The target is the flagellar secretion chaperone FliS from Gammaproteobacteria.

Target sequence: MNLALKKQFIKQYSDNYVETAVSEATPHKLVEMLYDAATRNIKLAKVFIQQGNNEKKSEHINKALAIINALRAGVDMDKGGEVAGNLFDLYDYCYRRLFEASLKNDTEVLDEILSHITSVSEAWKDMPENYRRASKAQIDQMSA

Starting nanobody, numbered sequentially along the chain: EVQLVESGGGLVQAGGSLRLSCVASGIILNSPVLAWYRQPPGNERDWVATIIRKIPSYADSVKGRFTVSRDNAKNTLYLQMNSLEPEDTATYYCWDDKYDIWGQGTLVTVSS

The predicted pose of the binder on its target:
Amino acid sequence: MNLALKKQFIKQYSDNYVETAVSEATPHKLVEMLYDAATRNIKLAKVFIQQGNNEKKSEHINKALAIINALRAGVDMDKGGEVAGNLFDLYDYCYRRLFEASLKNDTEVLDEILSHITSVSEAWKDMPENYRRASKAQIDQMSA
Amino acid sequence: EVQLVESGGGLVQAGGSLRLSCVASGIILNSPVLAWYRQPPGNERDWVATIIRKIPSYADSVKGRFTVSRDNAKNTLYLQMNSLEPEDTATYYCWDDKYDIWGQGTLVTVSS
């Protein structure tokens, strides 16, 4: 795992629970946790937009952006082939749209991004072999 | 100069199927991200489906009934709509993320 990428993963989780899980989790479990965390933070940001709480909204948007950036940076474009390219473009789009939605407090765009992340998360959980192939490219990037 | 043109809309009975097409002119439709939106009469535009390269995603209201696909050789984005319901009545628009452009729309009317 690339040391910079490992440090980036640790920085994305702000509590000791996350650090413990990362150190003992399988590569498959690490990515699953990232999808769950991104989803949770986007859902919370949506609630705080509806409550008019910009401070809490920004906190959760920033966490979601960091998670998506780590996922994007972890894609091995050289070894991952077509699947790596598809994942990179998905993360890149989600990052850009999430940033725009935060600036405009656009909860409809947040719902769209949730659908994209949920789609890959479900594929990750339901087809471990295919998920391992895409994750192996990301994990190899992190291990190098 | 750059245009998206939707086609394939029309009147269909509930339970029927339609296939919408979106053809680009003035560009090659090779944006990584393409999407379908719809605007029901008197309502705001709603997201329907997005395809990110080969990864499709759908709004809950159409999941399982609609399929988004693309054919780069034909410079075309498709939306296959099955099991149509009256609530699917809307003007359908395609969108290209790279150029941030919209088509003019194609009207779909689903009668009961």

All structures and binding effects described here were computed, not measured.

## Round 1: K54Q

K54, in the nanobody's CDR2, formed a salt bridge with the target's E82. With K54Q, predicted binding was essentially unchanged. The neutral glutamine gave up that pairing and only grazed the target's N86, suggesting that the salt bridge contributed little. The starting design remained the current lead.

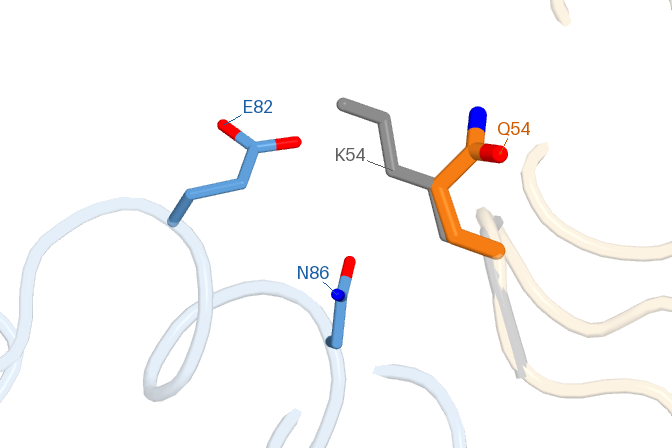
K54Q near the target's E82 and N86, with the old side chain in gray, the new one in orange and target residues in blue. In every panel, a dashed line is a polar contact in that particular model; the text follows the consensus of the predictions, so the two can differ.

## Round 2: V33M

The nanobody's V33, in CDR1, rested against the target's Y93. Predicted affinity fell sharply with V33M, and the change was dropped. No reliable binding arrangement emerged, perhaps because the longer methionine did not fit the space beside the ring.

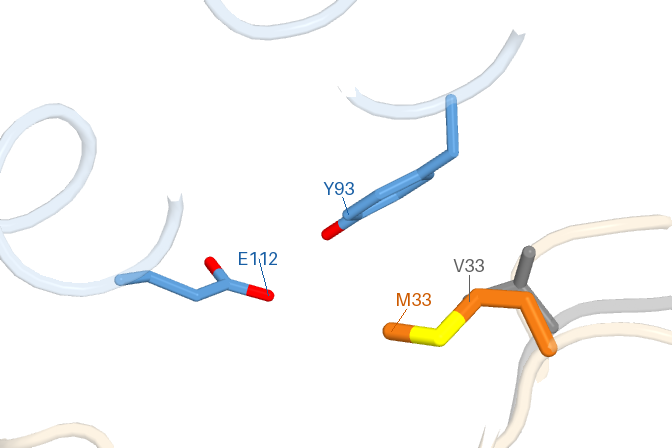
V33M with the target's Y93 and E112.

## Round 3: I52Q

I52Q replaced a CDR2 isoleucine nestled among the target's D89, L90, Y93 and H116. The change was predicted to destabilize the complex severely and was not kept. The nanobody could no longer be placed with confidence. A polar amide is probably a poor partner for the leucine and ring surfaces here.

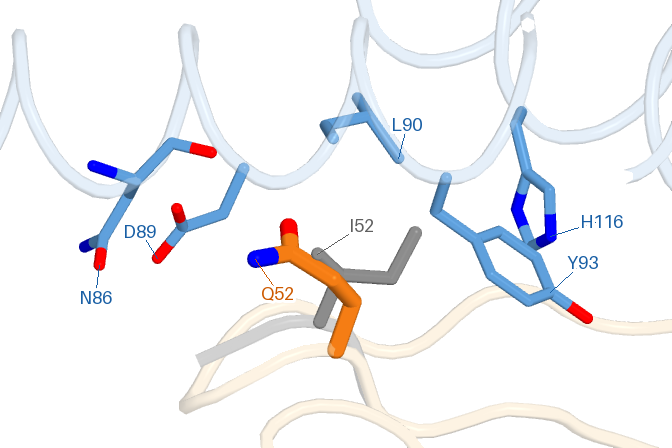
I52Q among the target's N86, D89, L90, Y93 and H116.

## Round 4: V33I

V33I added one methylene group to the CDR1 valine touching the target's Y93. Predicted binding was reduced, so valine stayed. The modelled docking was uncertain, but the loss hinted that even a slightly larger side chain crowded this spot.

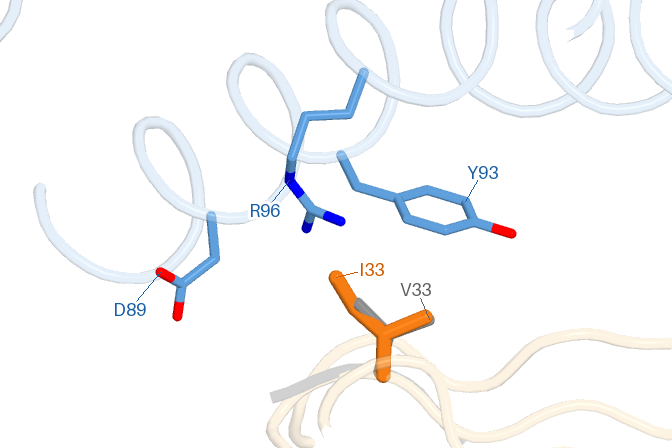
V33I beside the target's D89, Y93 and R96.

## Round 5: T50I

In CDR2, T50 hydrogen-bonded to the target's E112 and lay against its H116. T50I brought a steep fall in predicted affinity and was set aside. There was no trustworthy complex to inspect, though isoleucine adds bulk and has no hydroxyl to offer the glutamate.

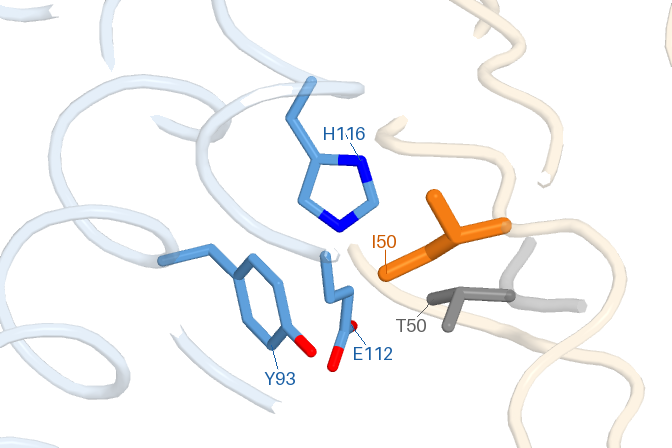
T50I with the target's Y93, E112 and H116.

## Round 6: T50N

T50N put an amide in place of the threonine that contacted the target's E112 and H116. Predicted binding was greatly reduced, and the current lead stood. The binding mode was unresolved. Asparagine can donate hydrogen bonds, so polarity alone seemed insufficient; threonine's shape and hydroxyl position probably mattered.

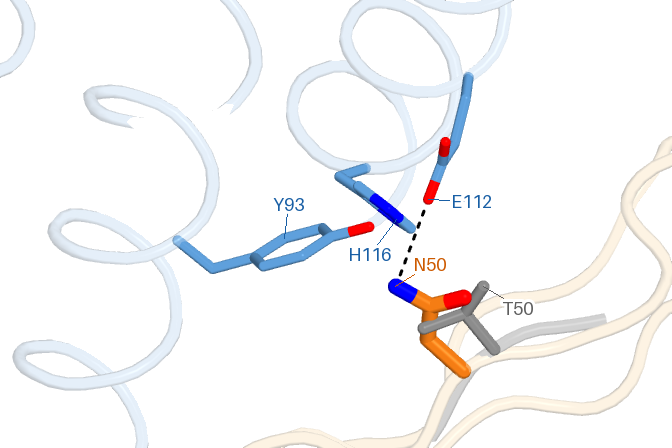
T50N near the target's Y93, E112 and H116.

## Round 7: V33W

V33W swapped the small CDR1 side chain against the target's Y93 for a large aromatic one. It was predicted to destabilize the complex strongly and was discarded. No dependable structure resulted. Although aromatic rings can stack, tryptophan likely needed more room than the site offered.

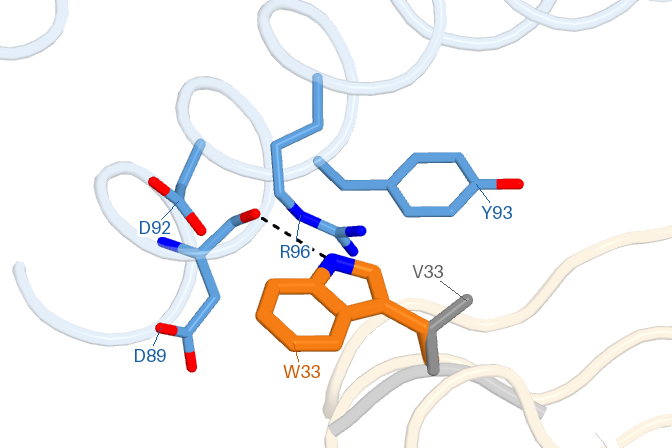
V33W with the target's D89, D92, Y93 and R96.

## Round 8: I52V

I52V shortened the CDR2 side chain lying against the target's D89, L90, Y93 and H116. Predicted affinity rose, and this design became the current lead. Valine kept the contacts with D89 and L90 but lost those with Y93 and H116. Fewer contacts do not explain a gain, though a smaller, still nonpolar residue may have eased crowding.

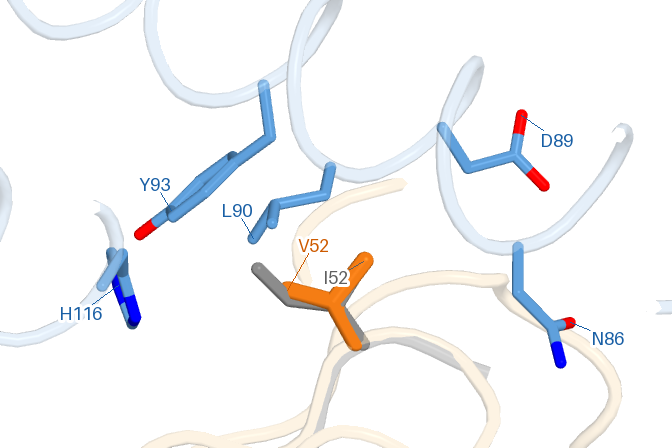
I52V among the target's N86, D89, L90, Y93 and H116.

## Round 9: P56Y

P56, in CDR2, only brushed the target's S119. Adding P56Y to the current lead left predicted binding about the same, so it was not adopted. Tyrosine was just as marginal a partner for S119. Nearby, the nanobody's K54 gained contact with the target's N86, and its I55 with the target's V120, without evident benefit.

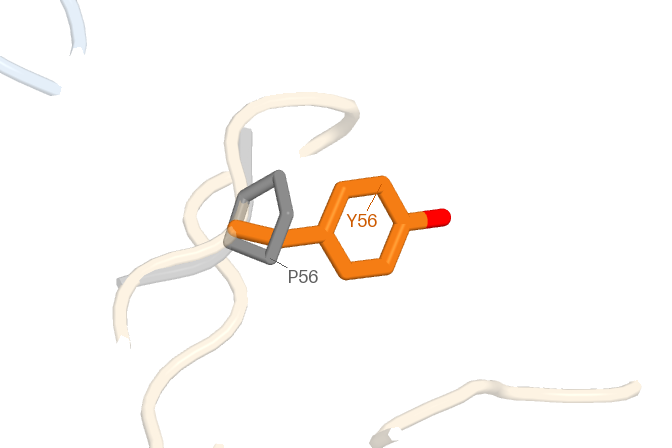
P56Y, with no target residue close enough to be drawn.

## Round 10: D97Q

The nanobody's D97, in CDR3, leaned on the target's Y93 and formed a salt bridge with its R96. With D97Q, predicted affinity fell, and the current lead was retained. Glutamine lost the salt bridge and scarcely reached Y93, apparently surrendering those interactions with nothing in exchange.

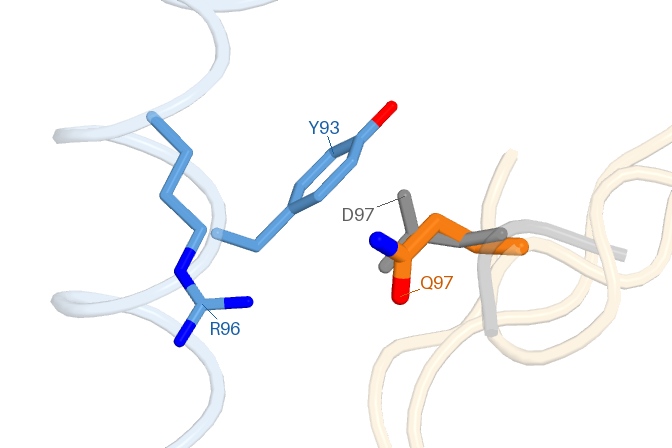
D97Q beside the target's Y93 and R96.

## Round 11: T50M

T50M introduced a flexible, nonpolar side chain where the nanobody's threonine met the target's E112 and H116. Predicted binding was much reduced, and the change went no further. The complex could not be modelled convincingly. Like the other replacements here, methionine is larger than threonine and lacks its hydroxyl, and either difference could have been responsible.

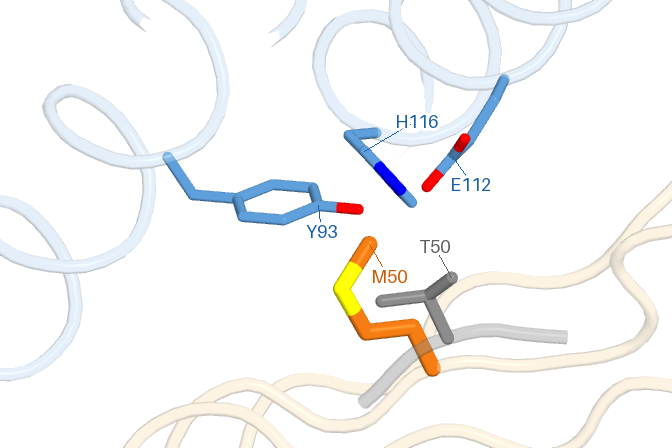
T50M with the target's Y93, E112 and H116.

## Round 12: V33I

V33I was now tested on the current lead carrying I52V, where V33 still touched the target's Y93. Predicted affinity fell steeply, so valine was kept. The nanobody's placement was again uncertain. Trimming position 52 had apparently made no room for a larger residue at 33.

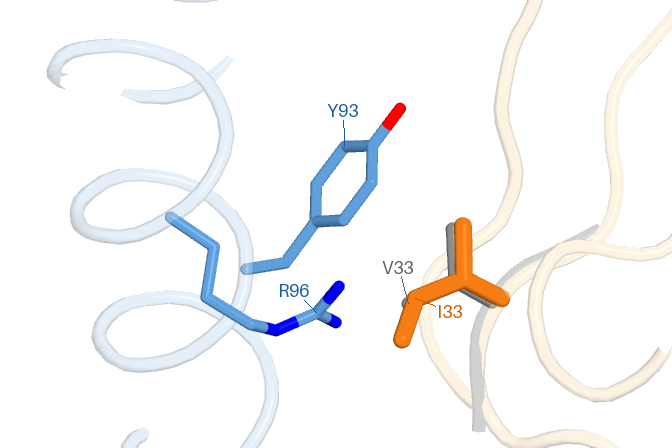
V33I near the target's Y93 and R96.

## Round 13: D97Y

D97Y replaced the CDR3 aspartate that touched the target's Y93 and paired with its R96. This was predicted to stabilize the complex, and it joined I52V in the current lead.

The new tyrosine lay against the target's Y93 and E100 and hydrogen-bonded to E100. Meanwhile, the target's Y93 regained contact with the nanobody's V52 and lost it with the nanobody's W95. Unlike glutamine, tyrosine seemed to more than repay the lost salt bridge, with a broad ring for packing and a hydroxyl that reached a new partner.

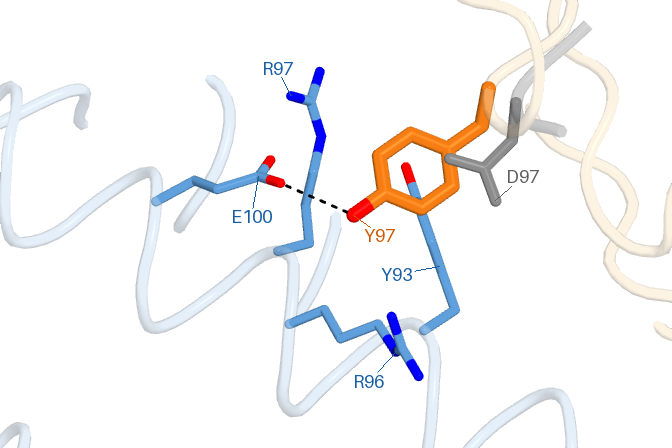
D97Y with the target's Y93, R96, R97 and E100.

## Round 14: P56Y

P56Y was next made alongside I52V and D97Y, replacing the CDR2 proline that skimmed the target's S119. In this setting predicted binding was sharply reduced, and proline stayed. Y56 hardly met S119, while the nanobody's Y97 lost its packing against the target's E100. Removing a rigid proline may have shifted the fit, but the contacts do not fully explain the contrast with round 9.

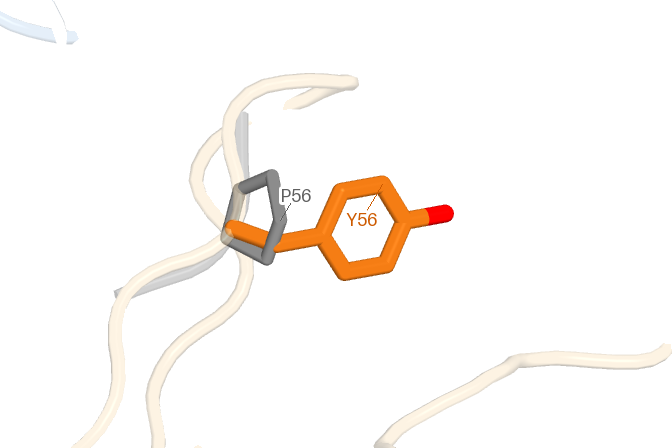
P56Y, with no target residue near enough to show.

## Round 15: S57A

S57, in CDR2, sat against the target's S115 and H116 and hydrogen-bonded to H116. Predicted binding was improved by S57A, which was carried into the current lead. Alanine touched both residues without the hydrogen bond, and the nanobody's T50 gained contact with the target's Y93. The hydroxyl may have been worth less than a closer fit.

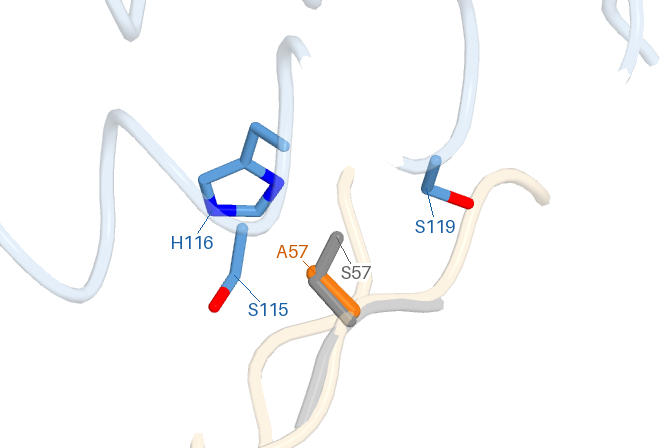
S57A beside the target's S115, H116 and S119.

## The final design and what FliS favors

The best design combined I52V, D97Y and S57A. Its modelled interface was confident, and its predicted affinity was far above that of the start.

Final sequence: EVQLVESGGGLVQAGGSLRLSCVASGIILNSPVLAWYRQPPGNERDWVATIVRKIPAYADSVKGRFTVSRDNAKNTLYLQMNSLEPEDTATYYCWDYKYDIWGQGTLVTVSS

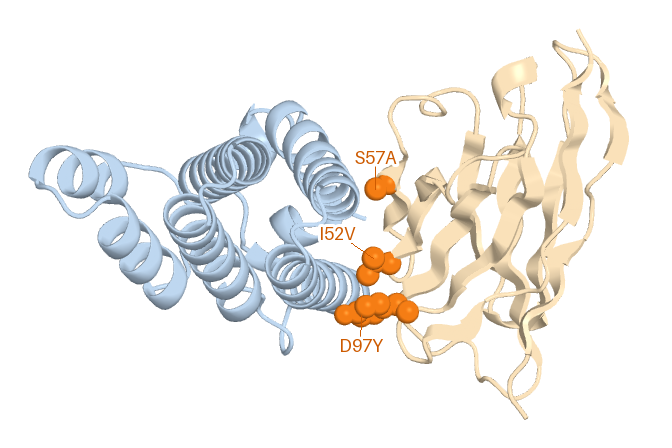
The final complex, with the target in pale blue, the nanobody in pale orange and the changed side chains as orange spheres.

The predictions favor a close fit to the FliS helices around L90, Y93 and H116, built from compact nanobody residues: valine at 33, threonine at 50 to hydrogen-bond with the target's E112, valine at 52 and alanine at 57. At nanobody position 97, they favor a tyrosine spanning the target's Y93 and E100.

Other nanobody contacts were never varied, so their importance is less certain. These included R53 paired with the target's D89, I55 against its N86, L87 and L90, and the framework's W47 against its E108, E112 and S115. The salt bridge from the nanobody's K54 appeared dispensable.

On the nanobody, the predictions argue against larger side chains at 33 or 50, glutamine at 52 or 97, and tyrosine at 56, where a change that looked harmless in one design proved costly in another.